Editing a nanobody against a HicB family antitoxin

A tryptophan on a β-strand marks this site on the HicB family antitoxin, part of a type II toxin-antitoxin system. Nearby runs a helix rich in acidic side chains. The structures and binding effects described here all come from computation, and none has been measured.

Target sequence: MNDIVRRYTYRIQWSDEDGEYVATVLEFSGLSWLASNELEALQGLHMVVEETVKDLQEDGERVPTPINDKHYSGKFMLRITPEEHRRLALAAAEQHVSINRYAEMKLAEA

Starting nanobody: EVQLQASGGGFVQPGGSLRLSCAASGYTSGLAIMGWFRQAPGKEREFVSAIFKVSGDKTYYADSVKGRFTISRDNSKNTVYLQMNSLRAEDTATYYCAPVSSIRSGRFYSGYDYWGQGTQVTVSS

Folding the sequences together gives this model.
């Protein structure tokens, strides 16, 4: 088994539309496997992900970095509307904190 | 972006044989599973066969074609083949090749948006 495959983030959800469980993987947004039980769905998806990684490696292409292995600086740029900006500024002032601090508090609630 | 061209269709009598080809060009990395699909007029497109690119000769077939169709590949030519033997009238359809991205309980589906024109197979007396 390829070590990187176990480090990806997998999800299993029931789909009312499909009447089956759907396994997906965050790092490969186009891949899924559907099955009548959760374990079968995950096992099938794991097999497809492993094959995809092997194909990328044999071609010398970059394999997606697991989302949990990425380095995050904690800095990013956000573009919002003037109205959203005003609301954040007012709310931060009411709480006696900077806009950055107030936004951080709200992001932590997500 | 990948470009896929299916070819090799034609007219054949029941019991006959045809060999379809799917040539891939452009960016093909990460296309772990390639599949054949078919669509008869007025019907939904259905899965026919799939083959894994790297993990040996893992192959899958719809029940309606098992024992009659054989999928294979030539990695040096980026080409997937479908050998169709013992053809029946019900095999009449336009055949398409596409990468496989979603699988349902051993059935294969593609989220590929650019199917191309396909290749027509007509089985008739």
């Amino acid at each position: 088994m390829n070590d990187i495959v176990r480090r990806y983030t997998y999800r299993i959800q029931w789909s009312d539309e499909d009447g089956e469980y759907v396994a997906t993987v965050l790092e490969f947004s186009g891949l899924s496997w559907l099955a009548s039980n959760e374990l079968e769905a995950l096992q099938g998806l794991h097999m497809v992900v492993e094959e995809t990684v092997k194909d990328l490696q044999e071609d010398g292409e970059r394999v997606p970095t697991p989302i949990n292995d990425k380095h995050y600086s904690g800095k990013f740029m956000l573009r919002i509307t003037p109205e959203e900006h005003r609301r954040l500024a007012l709310a931060a002032a009411e709480q006696h904190v900077s806009i950055n601090r107030y936004a951080e508090m709200k992001l932590a609630e997500a | 972006e990948v470009q896929l061209q299916a070819s090799g269709g034609g007219f054949v009598q029941p019991g006959g044989s045809l060999r379809l080809s799917c040539a891939a060009s452009g960016y093909t990395s990460g296309l772990a599973i390639m599949g054949w699909f078919r669509q008869a007029p007025g019907k939904e497109r259905e899965f026919v066969s799939a083959i894994f690119k790297v993990s040996g000769d893992k192959t899958y077939y719809a029940d309606s074609v098992k024992g009659r169709f054989t999928i294979s590949r030539d990695n040096s030519k980026n080409t997937v083949y479908l050998q169709m033997n013992s053809l029946r009238a019900e095999d009449t359809a336009t055949y398409y090749c596409a990468p496989v991205s979603s699988i349902r309980s051993g059935r294969f589906y593609s989220g590929y948006d650019y199917w191309g024109q396909g290749t027509q197979v007509t089985v008739s007396s």

Numbering runs sequentially along each chain, without an antibody scheme, and residues belong to the nanobody unless marked as the target's. At the start, CDR3 pairs backbone to backbone with the strand around target W33, while CDR1 and CDR2 meet the helix around target E51 and D55. Each variant is built on the baseline, the best design so far, and compared with it.

Variant 1. I103→F + R104→S + R107→G + F108→K scores above the starting design. F103 keeps the backbone bonds to target S32 and L34 and the packing on target W33, and its larger ring also reaches target V48. S104 gives up arginine's salt bridges to target D18 and E20 but hydrogen-bonds to the latter. Positions 107 and 108 make no lasting contact before or after. Fuller hydrophobic packing may explain the gain, though no edit is isolated. All four carry forward as the new baseline.

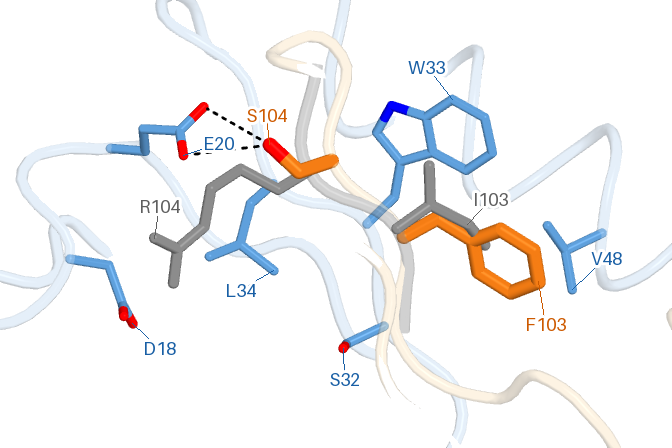
I103→F and R104→S near target E20, W33 and V48, with old side chains gray, new ones orange and target residues blue. The close-ups each come from a single predicted structure, whose polar contacts are dashed; the text follows the consensus of the predictions, so the two can differ.

Variant 2. With S55→I + S102→F, predicted affinity falls sharply. In the baseline, these serines hydrogen-bond to target E51 and S32, respectively. Both replacements are bulkier and lack a hydroxyl, which may be why the variant has no reliably modelled binding position.

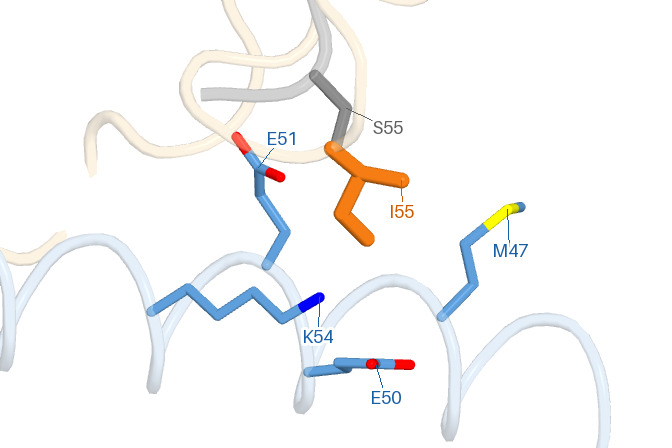
S55→I beside target M47, E51 and K54.

Variant 3. S29→R + I33→V + S101→T + S102→T leaves predicted affinity about level. In CDR1, R29 trades a hydrogen bond to target D59 for a salt bridge to target E61, and the shorter V33 loses touch with target V48. Both threonines preserve the bonds to target S32. Gains and losses may cancel, and the baseline stays.

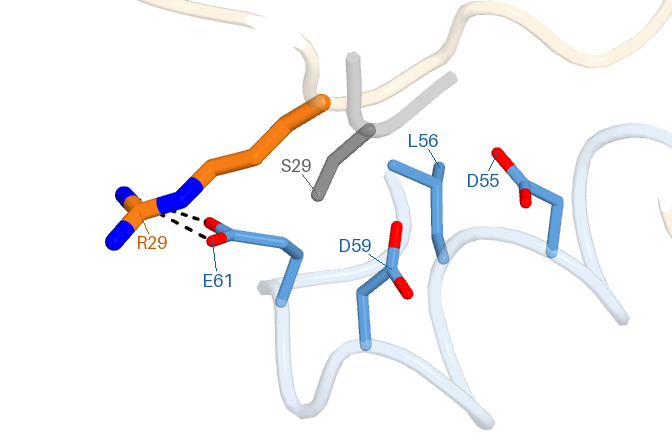
S29→R near target D59 and E61.

Variant 4. S55→R + F103→L + S104→D + S105→D is a far poorer predicted binder. Its placement is uncertain, so only the old contacts offer clues. S104 and S105 hydrogen-bond to target E20 and E40, carboxylates that would probably repel aspartates. The edits also remove the ring at 103 and the hydroxyl that meets target E51.

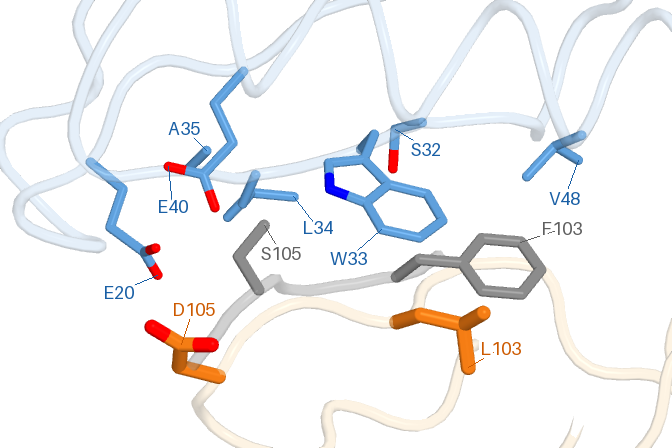
F103→L and S105→D near target W33, E40 and V48, with the variant laid onto the earlier design's pose.

Variant 5. Y27→V + S29→F + A32→I + F103→L is expected to hurt binding. Positions 27 and 29 lose their hydrogen bonds to target E61 and D59, although I32 extends its packing to target D55. L103 still touches target W33 but loses target V48 and its backbone bonds to the strand. The nanobody shifts, and S101 pairs with target L34 in place of target S32. The lost polar anchors plausibly outweigh the new contacts.

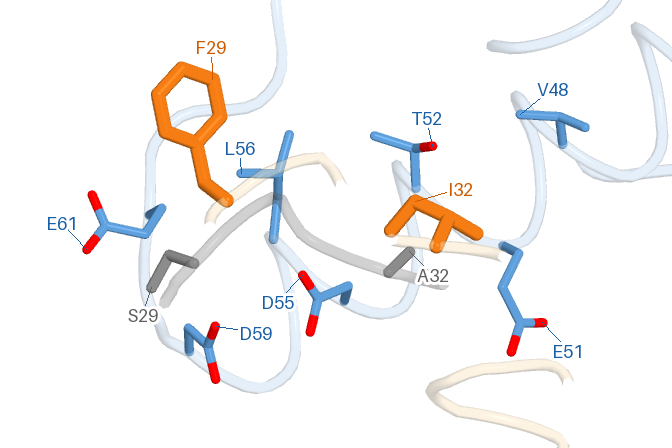
A32→I and S29→F near target E51, T52, D55, D59 and E61.

Variant 6. F52→D + Y112→S scores far below the baseline. F52 in CDR2 lies against target E51, so an aspartate would put like charges together. Y112 in CDR3 only grazes target G30 and L31. Repulsion is a reasonable guess, but no dependable complex emerges to check it.

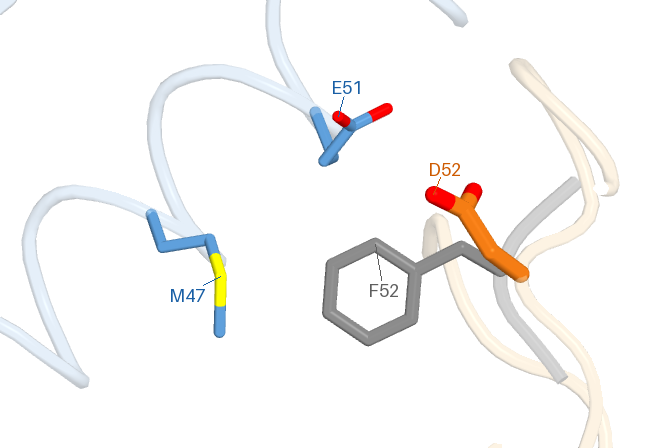
F52→D beside target M47 and E51.

Variant 7. S29→G + S101→D + S105→Y + G106→V is predicted to diminish binding greatly. Glycine removes the hydroxyl that meets target D59. S101 and S105 pair with the target strand, where added charge or bulk may fit badly, and valine would restrict the turn available to G106. The variant's position is unresolved.

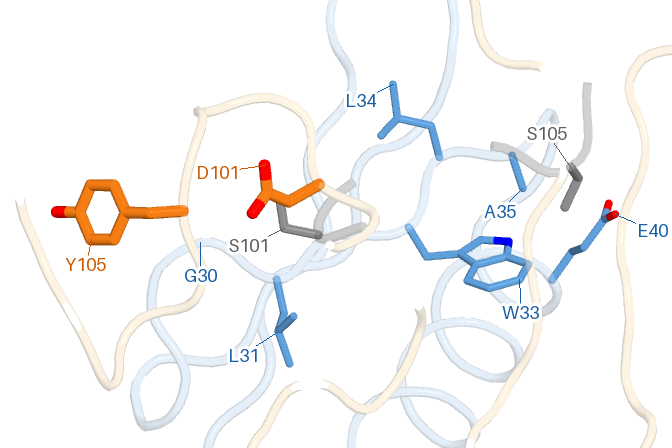
S105→Y and S101→D near target L31, L34 and E40, with the variant laid onto the earlier design's pose.

Variant 8. For G30→V + A32→L + K53→A + F103→M, predicted affinity falls steeply. Alanine cannot make K53's salt bridges to target D55 and D59. Larger residues at 30 and 32 might crowd the target helix, and methionine lacks the flat ring of F103. These remain inferences, since no convincing arrangement is found.

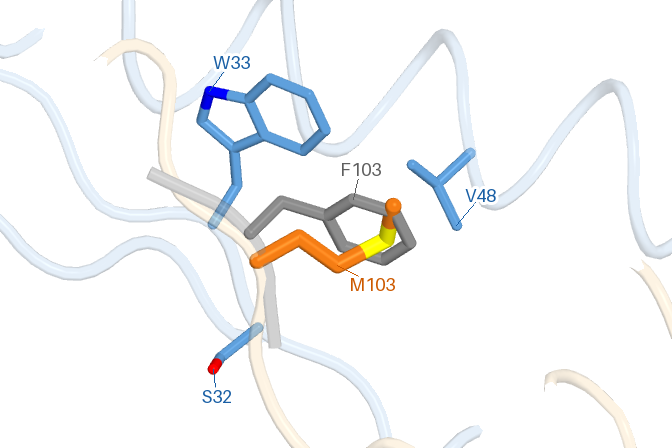
F103→M beside target S32, W33 and V48.

Variant 9. A32→P + S102→T is predicted to boost binding. P32 retains alanine's packing on target E51 and T52 and adds target D55, and its ring may also stiffen CDR1. T102 keeps the hydrogen bond to target S32. Elsewhere, K58 gains packing on target M47, while K53 stops packing on target D55. Neither edit is tested alone, and both enter the new baseline.

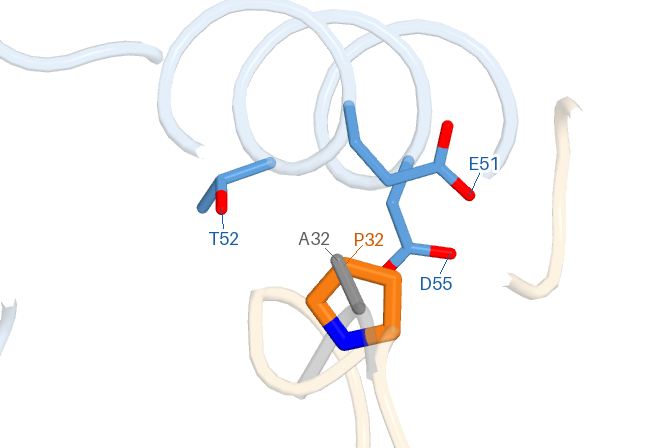
A32→P against target E51, T52 and D55.

Variant 10. F52→V + F103→L + S105→D + Y112→F scores well below this baseline, by a large margin. The edits shrink the side chains that lie on target E51 and W33, and put an acid where S105 bonds to target E40. Y112, now resting on target G30 and L31, loses its hydroxyl. Without a trustworthy model of the complex, the cost cannot be apportioned.

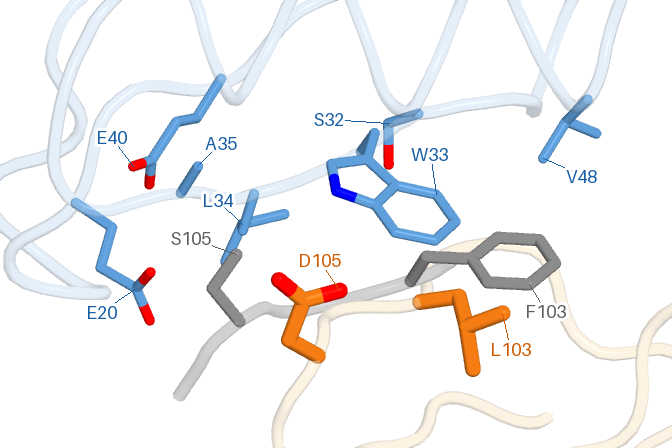
F103→L and S105→D near target W33, E40 and V48.

Variant 11. V54→G + F103→L + G106→H + Y112→W is expected to hurt binding badly. V54 in CDR2 nestles against target E51, K54, D55 and E58, and glycine leaves no side chain to do so. CDR3 loses the ring at 103 and gains bulk at 106 and 112. Again, no clear binding position is found.

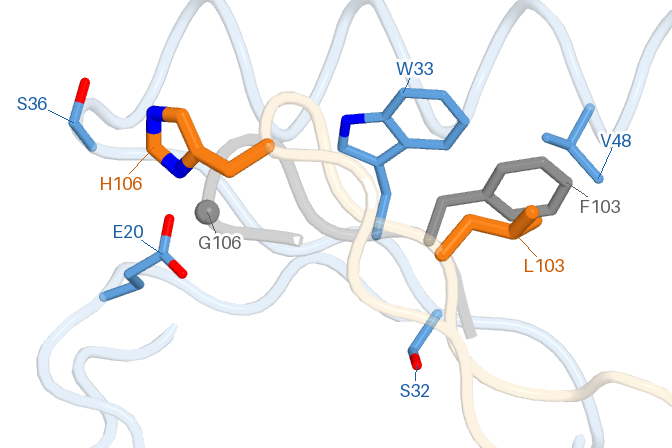
F103→L and G106→H near target E20, W33 and V48.

Variant 12. S101→T + T102→S + K108→F + G111→D makes a much poorer predicted binder. Positions 101 and 102 keep their bonds to target S32, while F108 and D111 have no stable target partner. Elsewhere, framework Y60 leaves target W33 and S104 loses its bond to target E20, but K53 gains a salt bridge to target D59. These mixed changes do not explain so large a drop.

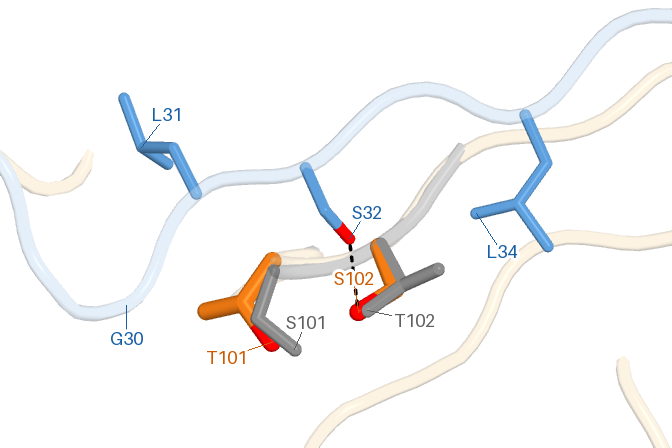
S101→T and T102→S beside target L31, S32 and L34.

Variant 13. Predicted affinity falls a long way with L31→S + G106→S. S106 gains a hydrogen bond to target E20, but CDR1 loosens: S29 releases target D59, and the G30 backbone releases target D55. L31 only brushes target D55, so its role may be to support the loop's shape.

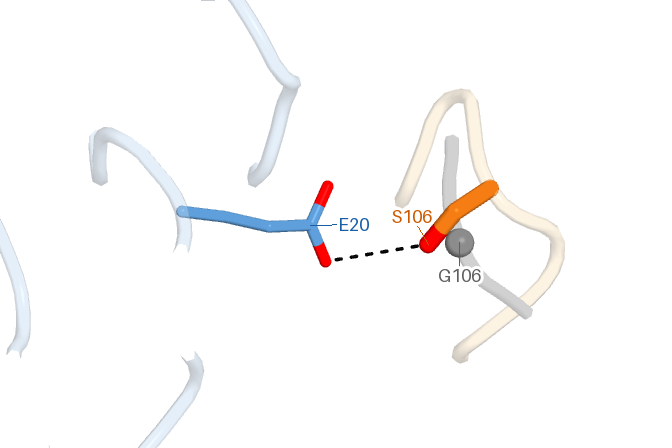
G106→S beside target E20.

Variant 14. L31→S + G56→Q also scores far below the baseline. Neither new residue holds a target contact. G30 again loses its bond to target D55, and Y27 loses its bond to target E61. The repeated loosening of CDR1 supports a structural role for leucine, though it is never changed alone.

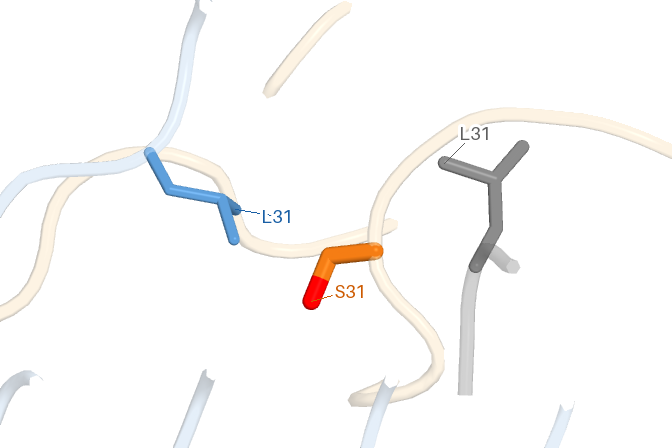
The nanobody's L31→S edit, shown with target L31.

Variant 15. S101→T + G106→S is predicted to diminish binding severely. T101 keeps its backbone bond to target S32, and S106 again bonds to target E20. However, Y60 leaves target W33, and both I33's packing and K53's backbone bond to target E51 disappear. Threonine at 101 appeared in the neutral variant 3, so any harm from it seems to depend on context.

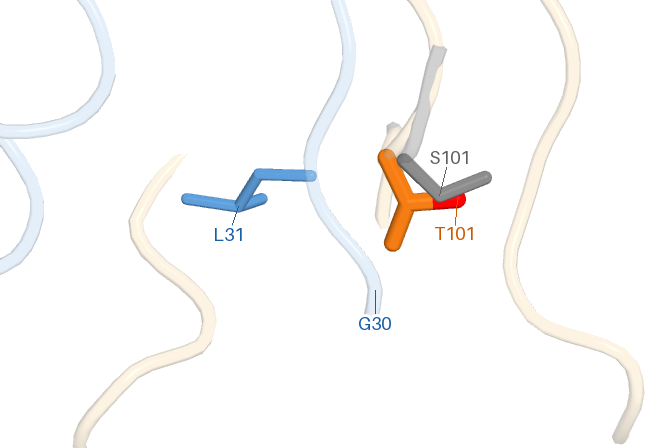
S101→T beside target G30 and L31.

Variant 16. With I33→W + S55→D + F103→Y + S105→N, the design scores far below the baseline. The new tryptophan loses isoleucine's packing on target V48 and E51, and the aspartate loses serine's bonds to target E51, as like charges would suggest. Y103 stays paired with the strand but no longer packs on target V48. N105 keeps a bond to target E40 but loses the backbone pairing with target L34.

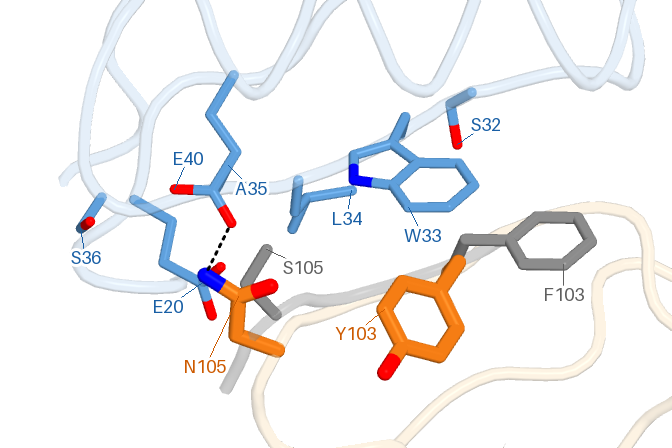
F103→Y and S105→N near target W33, L34, E40 and V48.

Variant 17. P32→N + I33→K + T102→L + F103→W is a far poorer predicted binder. Polar side chains replace those packed on the target helix, leucine cannot make T102's hydrogen bond to target S32, and tryptophan may be too large between target W33 and V48. The complex is too uncertain to separate these effects.

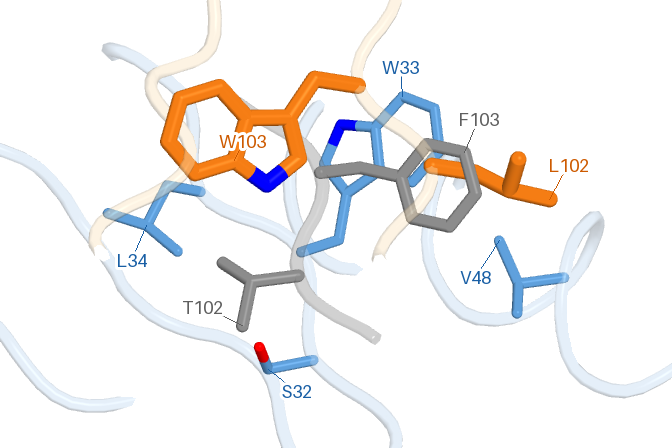
F103→W and T102→L beside target S32, W33 and V48.

The best design overall is variant 9, which carries A32→P + S102→T + I103→F + R104→S + R107→G + F108→K. Its predicted binding is far better than the starting design's, and its interface is modelled with moderate confidence.

Final nanobody: EVQLQASGGGFVQPGGSLRLSCAASGYTSGLPIMGWFRQAPGKEREFVSAIFKVSGDKTYYADSVKGRFTISRDNSKNTVYLQMNSLRAEDTATYYCAPVSTFSSGGKYSGYDYWGQGTQVTVSS

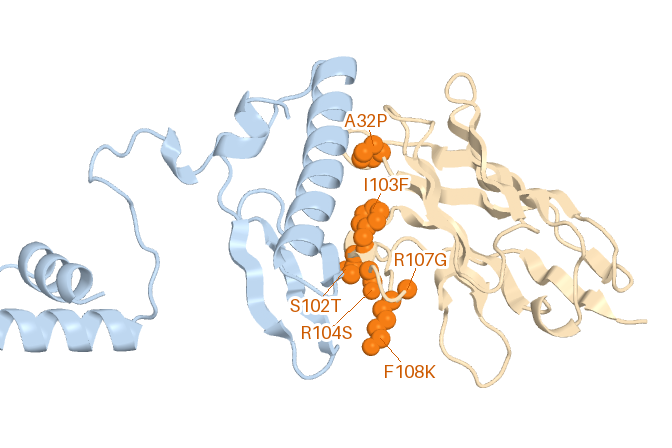
The final complex, with the target pale blue, the nanobody pale orange and side chains that differ from the start as orange spheres.

Against this target, the predictions favor a CDR3 that pairs with the strand at target S32 and L34 through positions 101, 103 and 105. Phenylalanine at 103 spans target W33 and V48, and small hydroxyl side chains at 102, 104 and 105 meet target S32, E20 and E40. Along the target helix, they favor compact nonpolar residues at 32, 33 and 54, the ring of F52, S55 bonded to target E51, and K53 paired with target D55. Y27, S29 and G30 anchor CDR1, apparently supported by L31.

Because edits came in groups, the cautions are tentative. The predictions disfavor acids facing the target's carboxylates at 52, 55, 104 and 105, replacing F103 or G106, and new contacts that come at the cost of existing backbone bonds.